Substitutions in an antibody against a Sphingobacterium colicin D immunity domain

Target sequence: MTKGSTNTENTNFQKYLDLIRGFLSKEITSSVFETRFLQLRREDSQWMKSFSDHKGYRILDTLFLDVDEYVPDELYDLRDQFNINESELRKRLSAHLILLEQILL

Starting antibody variable domains: VH: EVQLVESGGGLVQPGRSLRLSCAASGFTFSNYAMHWVRQVPGKGLEWVSGISGDGSTTGYVKSVKGRFTISRDNAKNSLYLQMNSLRAEDTALYYCVKTRIKKTPYDPLISWGQGTLVTVSS VL: DIQMTQSPSTLSASVGDRVTITCRASQSIGRDLAWYQQKPGKAPKFLIYKGSRLRRGTPSRFSGSGDGTEFSLTISSLQPDDFATYYCLEYDNWPFTFGQGTKVEIK

Backbone model:
Amino acid sequence: MTKGSTNTENTNFQKYLDLIRGFLSKEITSSVFETRFLQLRREDSQWMKSFSDHKGYRILDTLFLDVDEYVPDELYDLRDQFNINESELRKRLSAHLILLEQILL
Amino acid sequence: EVQLVESGGGLVQPGRSLRLSCAASGFTFSNYAMHWVRQVPGKGLEWVSGISGDGSTTGYVKSVKGRFTISRDNAKNSLYLQMNSLRAEDTALYYCVKTRIKKTPYDPLISWGQGTLVTVSS
Amino acid sequence: DIQMTQSPSTLSASVGDRVTITCRASQSIGRDLAWYQQKPGKAPKFLIYKGSRLRRGTPSRFSGSGDGTEFSLTISSLQPDDFATYYCLEYDNWPFTFGQGTKVEIK
Repeated sequence: MTKGSTNTENTNFQKYLDLIRGFLSKEITSSVFETRFLQLRREDSQWMKSFSDHKGYRILDTLFLDVDEYVPDELYDLRDQFNINESELRKRLSAHLILLEQILL
Repeated sequence: EVQLVESGGGLVQPGRSLRLSCAASGFTFSNYAMHWVRQVPGKGLEWVSGISGDGSTTGYVKSVKGRFTISRDNAKNSLYLQMNSLRAEDTALYYCVKTRIKKTPYDPLISWGQGTLVTVSS
Repeated sequence: DIQMTQSPSTLSASVGDRVTITCRASQSIGRDLAWYQQKPGKAPKFLIYKGSRLRRGTPSRFSGSGDGTEFSLTISSLQPDDFATYYCLEYDNWPFTFGQGTKVEIK
């Protein structure tokens, strides 16, 4: 029944990956992804421990900061140096998902 | 390119009212939450009030709630602070401040004006 | 309301020193902490948001860390331009709360 040392990692780490996959596969919208990803991060009581212990969490931290900069197309403004649009968000998530999948291997 | 110009400060007696204005340019004003922050000369910073881009959400620090009213006129690219029942402890330099573009008003204070001085003294 | 405790209140240092300023929140604010630099007679200058992300233009000698209630700003090698007062700000929800400030002075 027990899956060894990866059960806690699979619970939280896998949730982040499932959201990223759902967004990139267009199962969920950018708005739903943003809301759920940021809420999962905020509710992750083990984040600081996982950040120390789990190499995938450093990649997730970068993605958390990228999602924080995301704005929907109707608010996107090239003059605003702090925002990225959906196209840029998808590009960044796709690149980092490759790295995250390698960590699972 | 972002410009925030405060005006309306001055010397007033306790119990009186004053209205501060902030003229904004260089960005799409209605998309941004706006804030007032004050600083007693030589002292620290205090957040006073904030308002969402569409004006639907406002907030105040406890010491000014019920006395101060934040508002905006998106057609005029202007932010306001109506200050009633002024007290000596309201004496400060008042900054107009803008955030990043976000859906919520809970965001860092990015661009600051130069401030307008309010002195409350009998 | 959230209380922000910033320390030290004053810090004496020399050019080239590594300096660290801390802020503690009375309750968790997640990552919603920003850092500001202020010189006399000037408006505050925005440096860092989300606890650790540098604003474009902030020199790389500045770094921020923290999550929840404990946050720090580090200047890895203090430069003459860095003598100023530094403030943290929690922006998790209204009302926002500044720390009381840390004045970094030449030793």

The target was a colicin D immunity protein domain-containing protein from Sphingobacterium. Its site was largely acidic, with Asp61, Asp66, Asp68 and Glu69 on helices and Asp77 and Asp80 in a loop. Phe64, Leu65, Leu75 and Phe82 offered hydrophobic surface, and Arg41 and Arg42 formed a basic patch. Residues are numbered sequentially along each chain, not by an antibody scheme.

All structures and effects described here were computed, not measured. Each mutant was compared with the parent sequence, meaning the best design up to that point.

With heavy-chain Ile110 to Gly and light-chain Asp32 to Phe, predicted affinity fell below that of the parent sequence. Phe32 packed against target Arg42, but Gly110 gave up the isoleucine's contact with target Phe82. The antibody also shifted, breaking heavy-chain hydrogen bonds to target Arg79 and Asp80, which may have outweighed the new packing. Neither substitution was kept.

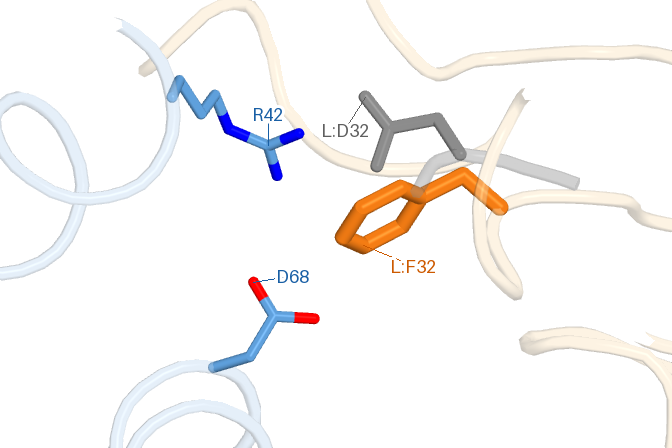
Light-chain Asp32 to Phe near target Arg42 and Asp68, with the old side chain gray, the new one orange and target residues blue. In every panel, a dashed line is a polar contact in that particular model; the text goes by what most predictions agree on, which may be fewer bonds.

Modelling light-chain Gly30 to Tyr suggested better binding. This CDR-L1 glycine had made no steady contact, whereas tyrosine lay against target Arg41, Arg42 and Phe64. An aromatic ring can pack on both arginine and phenylalanine, which probably explained the gain. This mutant became the parent sequence.

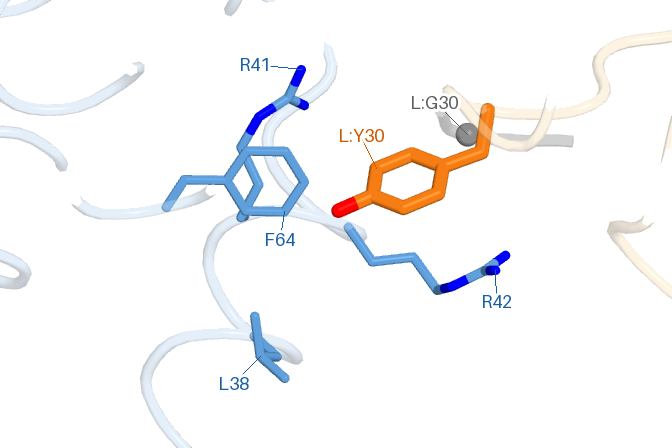
Light-chain Gly30 to Tyr with target Leu38, Arg41, Arg42 and Phe64.

Next came heavy-chain Ile101 to Pro and Ile110 to Thr, which together improved predicted binding. In CDR-H3, Pro101 still touched target Asn83 but let go of Leu75, and Thr110 lost target Phe82. Meanwhile heavy-chain Asn31 picked up target Leu75, and heavy-chain Thr28 bonded to target Asp77. Proline restricts the backbone and may have helped seat the loops, though neither substitution was tested alone. Both were carried forward.

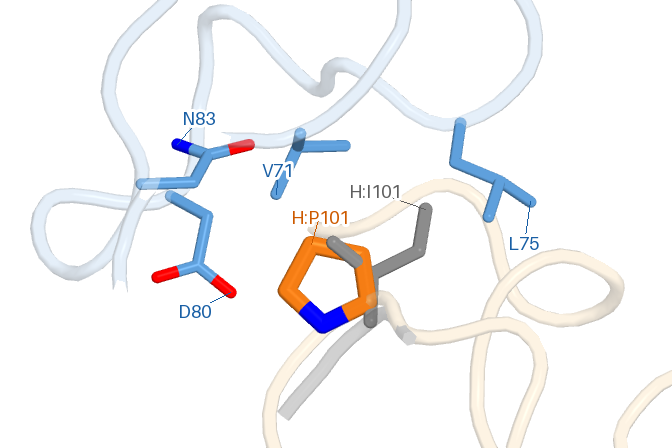
Heavy-chain Ile101 to Pro with target Val71, Leu75, Asp80 and Asn83.

For heavy-chain Pro101 to Glu with light-chain Lys50 to Arg, the computed outcome was strongly negative. Arg50 preserved the salt bridge to target Asp68, though not the packing on Phe64. Glu101 only grazed target Val71 and Asn83, and CDR-H1 lost contacts with target Leu75 and Asp77. A negative charge plausibly suited this acidic surface poorly. The pair was discarded.

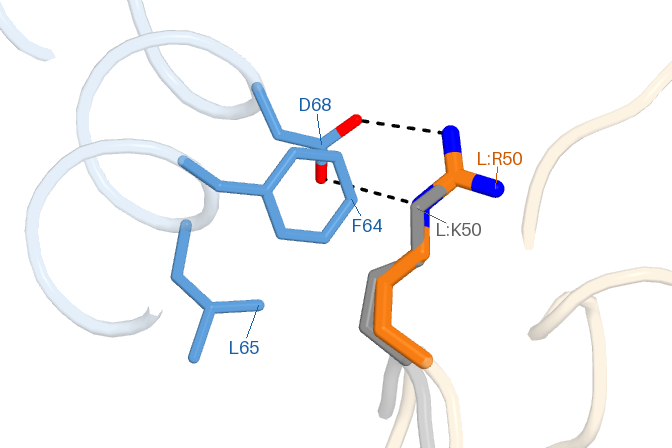
Light-chain Lys50 to Arg with target Phe64, Leu65 and Asp68.

Heavy-chain Lys102 to Arg with light-chain Tyr49 to Asn raised predicted affinity. Arg102 kept a hydrogen bond to the backbone of target Asp68 and traded another, to Tyr70, for packing on Val71. Asn49, in the framework, lost the tyrosine's bond to target Glu69, while nearby light-chain Arg53 gained one to the backbone of target Thr62. These exchanges did not reveal which substitution helped, and both entered the parent sequence.

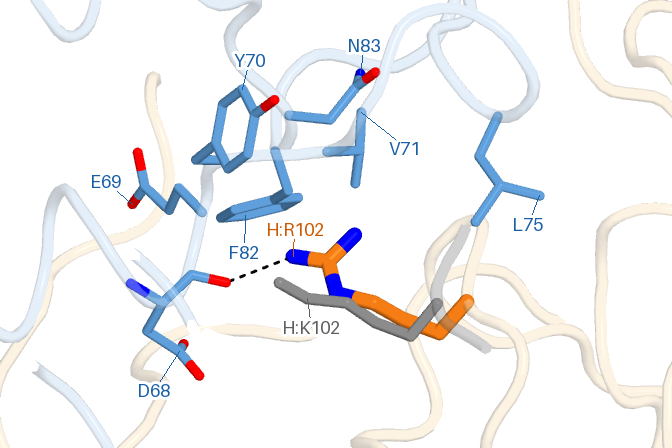
Heavy-chain Lys102 to Arg with target Asp68, Glu69, Tyr70, Val71, Leu75, Phe82 and Asn83.

The predicted effect of heavy-chain Phe27 to His was about neutral. Either ring merely brushed target Asp77 and Arg79, and an added bond from heavy-chain Thr28 to target Asp77 brought no clear benefit. Phe27 stayed.

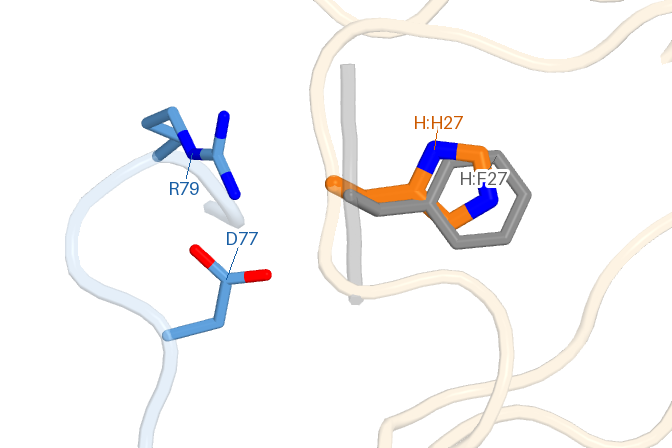
Heavy-chain Phe27 to His with target Asp77 and Arg79.

After heavy-chain Phe27 to Trp and Tyr32 to Trp, modelled affinity stood below that of the parent sequence. Position 27 remained peripheral, but Tyr32 had hydrogen-bonded to target Asp77 and Asp80, and tryptophan, lacking the hydroxyl, made no lasting contact. Heavy-chain Thr28 and Lys98 also lost their links to that loop, suggesting that the bulkier rings disturbed a shared polar network. Neither was retained.

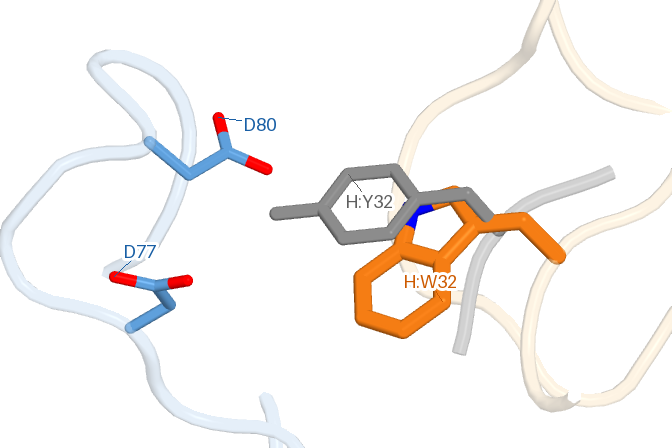
Heavy-chain Tyr32 to Trp with target Asp77 and Asp80.

Modelling heavy-chain Arg100 to His with light-chain Arg56 to Tyr suggested much poorer binding. His100 still packed on target Phe82 and bonded to the target backbone, but the salt bridge to Asp68 was gone. Position 56 went from marginal contact to none. Removing two positive charges near an acidic site was a likely cause, and both arginines stayed.

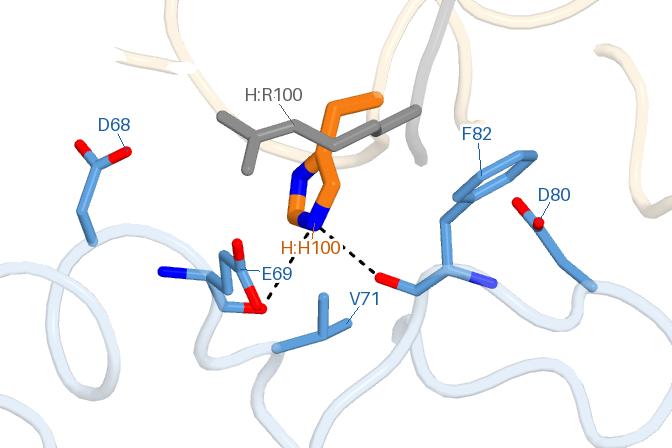
Heavy-chain Arg100 to His with target Asp68, Glu69, Val71, Asp80 and Phe82.

Then came heavy-chain Arg102 to Leu and Lys103 to Arg, which worsened predicted binding. Leucine's side chain could not replace the hydrogen bond to the backbone of target Asp68, and it scarcely reached Val71. Position 103, previously just grazing the target, made no steady contact. The lost bond seemed the likelier cause, and the mutant was dropped.

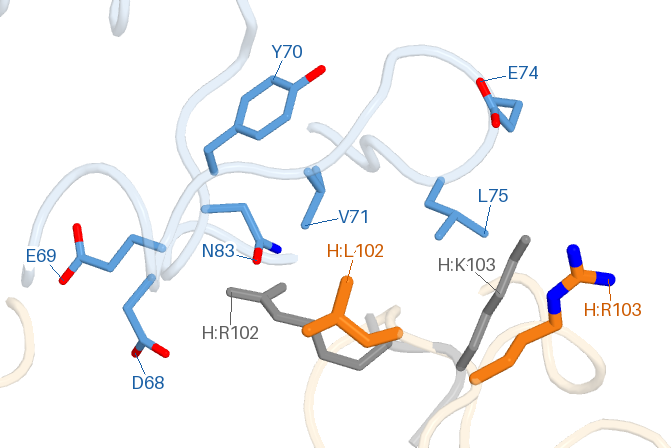
Heavy-chain Arg102 to Leu and Lys103 to Arg with target Asp68, Glu69, Tyr70, Val71, Glu74, Leu75 and Asn83.

For light-chain Tyr30 to Ser with Arg53 to Asn, the computed outcome was negative. Serine gave up the ring's packing on target Arg41, Arg42 and Phe64. In CDR-L2, Asn53 offered a hydrogen bond to target Glu69 in place of salt bridges to Asp66 and Glu69. Either loss could have mattered, and the parent sequence stood.

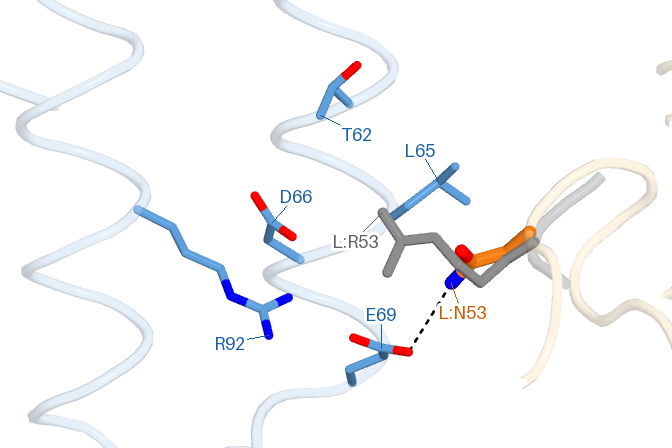
Light-chain Arg53 to Asn with target Thr62, Leu65, Asp66, Glu69 and Arg92.

Light-chain Arg53 to Gln, on its own, weakened predicted affinity. Glutamine packed on target Leu65 and Phe82, bonded to Glu69 and removed a like charge from beside Arg92. However, it lost the salt bridges and the bond to target Thr62, which apparently counted for more. Arg53 was kept.

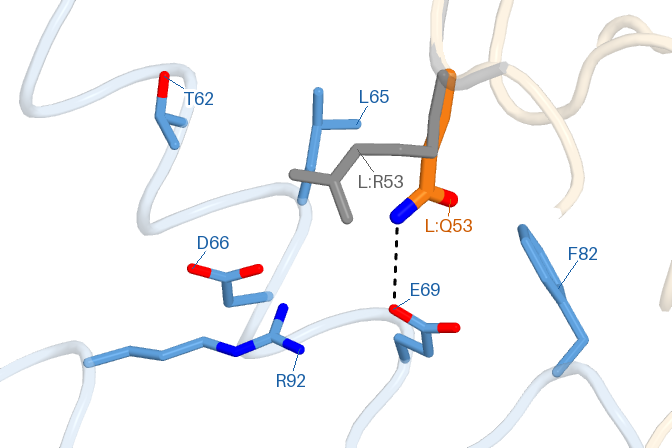
Light-chain Arg53 to Gln with target Thr62, Leu65, Asp66, Glu69, Phe82 and Arg92.

The effect of light-chain Ser52 to Arg on modelled binding was roughly neutral. Where serine had hardly touched the target, arginine formed a salt bridge with Asp61, bonded to Thr62 and packed on Leu65. These contacts did not explain the flat result, and Ser52 remained.

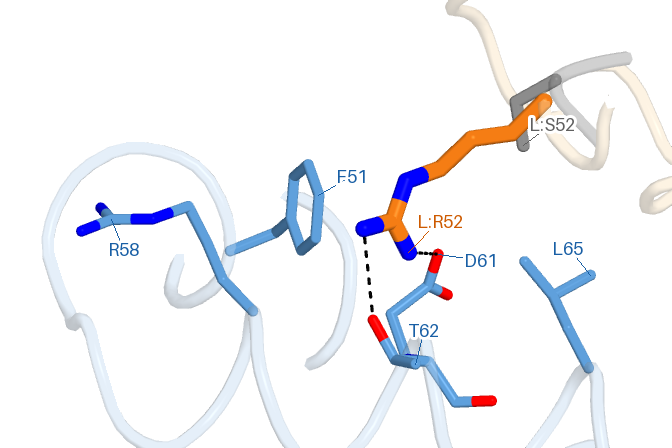
Light-chain Ser52 to Arg with target Phe51, Arg58, Asp61, Thr62 and Leu65.

With heavy-chain Gly26 to Glu and light-chain Lys50 to Arg, predicted affinity stood about level with the parent sequence. Position 26 stayed at the fringe near target Arg79, and Arg50 reproduced the lysine's contacts with target Leu65 and Asp68. Neither was adopted, but this tolerance pointed to heavy-chain Glu101 as the main liability in the earlier Arg50 mutant.

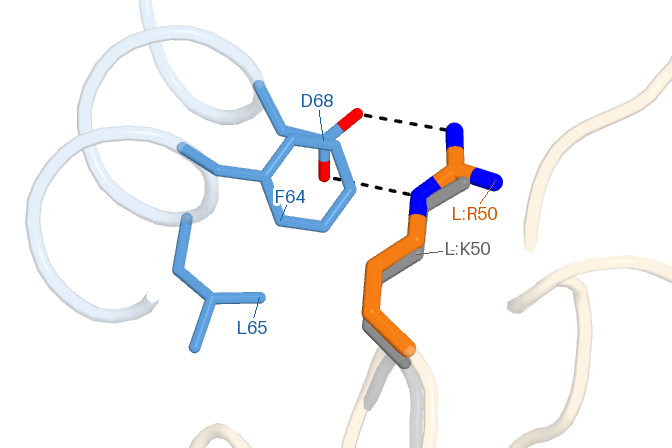
Light-chain Lys50 to Arg with target Phe64, Leu65 and Asp68.

Modelling heavy-chain Lys98 to Arg with Arg100 to Asn suggested poorer binding. Arg98 maintained the salt bridge to target Asp80, but the short, neutral Asn100 lost target Asp68 and most of its contact with Phe82. CDR-H1 bonds to the target loop also broke. As with histidine, losing the charge at position 100 probably contributed, and the pair was rejected.

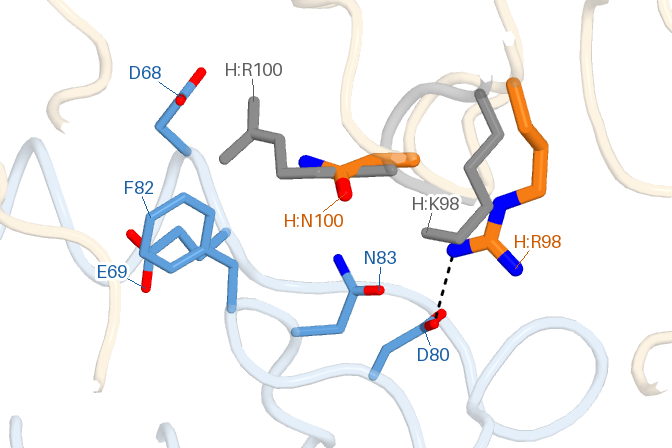
Heavy-chain Arg100 to Asn and Lys98 to Arg with target Asp68, Glu69, Asp80, Phe82 and Asn83.

Light-chain Arg31 to Tyr with Arg56 to Phe reduced predicted binding. Tyr31 gave up the salt bridge to target Asp61 and packed on Arg41, Arg42 and Phe64, while light-chain Tyr30 lost Arg41 and Phe64. The two rings seemed to compete for one patch. Phe56 remained marginal, and neither substitution was kept.

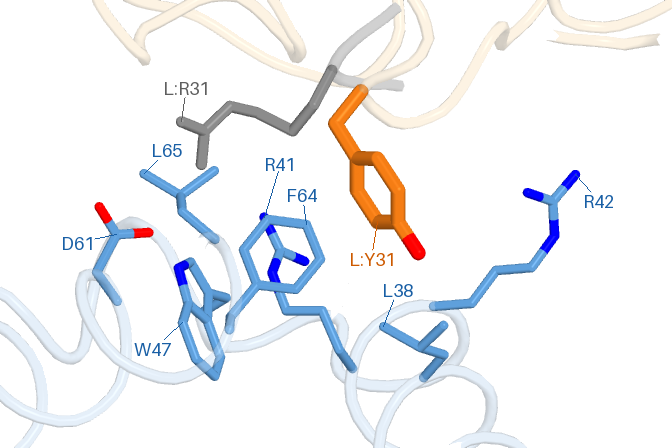
Light-chain Arg31 to Tyr with target Leu38, Arg41, Arg42, Trp47, Asp61, Phe64 and Leu65.

The best design carried heavy-chain Pro101, Arg102 and Thr110 with light-chain Tyr30 and Asn49. It was predicted to bind far better than the starting antibody, with a confidently modelled interface.

Final sequence: VH: EVQLVESGGGLVQPGRSLRLSCAASGFTFSNYAMHWVRQVPGKGLEWVSGISGDGSTTGYVKSVKGRFTISRDNAKNSLYLQMNSLRAEDTALYYCVKTRPRKTPYDPLTSWGQGTLVTVSS VL: DIQMTQSPSTLSASVGDRVTITCRASQSIYRDLAWYQQKPGKAPKFLINKGSRLRRGTPSRFSGSGDGTEFSLTISSLQPDDFATYYCLEYDNWPFTFGQGTKVEIK

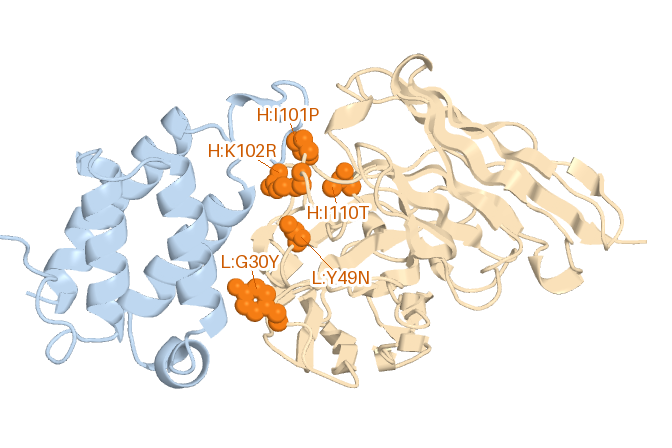
The final complex, with the target pale blue, the antibody pale orange and side chains that differ from the start shown as orange spheres.

The predictions favored long, positively charged side chains facing the target's acids: heavy-chain Arg100 and light-chain Lys50 at Asp68, light-chain Arg53 at Asp66 and Glu69, light-chain Arg31 at Asp61, and heavy-chain Lys98 at Asp80. They also favored an aromatic ring at light-chain position 30 against target Arg41, Arg42 and Phe64, heavy-chain Tyr32 bonding to the target's acidic loop, and Pro101 and Arg102 in CDR-H3. Only light-chain Tyr30 and Arg53 were supported by single substitutions, so the other preferences were less certain.

The models argued against neutralizing those charges, placing an acid at heavy-chain position 101, enlarging the CDR-H1 rings to tryptophan, or crowding light-chain Tyr30 with a second ring. Extra contacts alone did not ensure a predicted gain.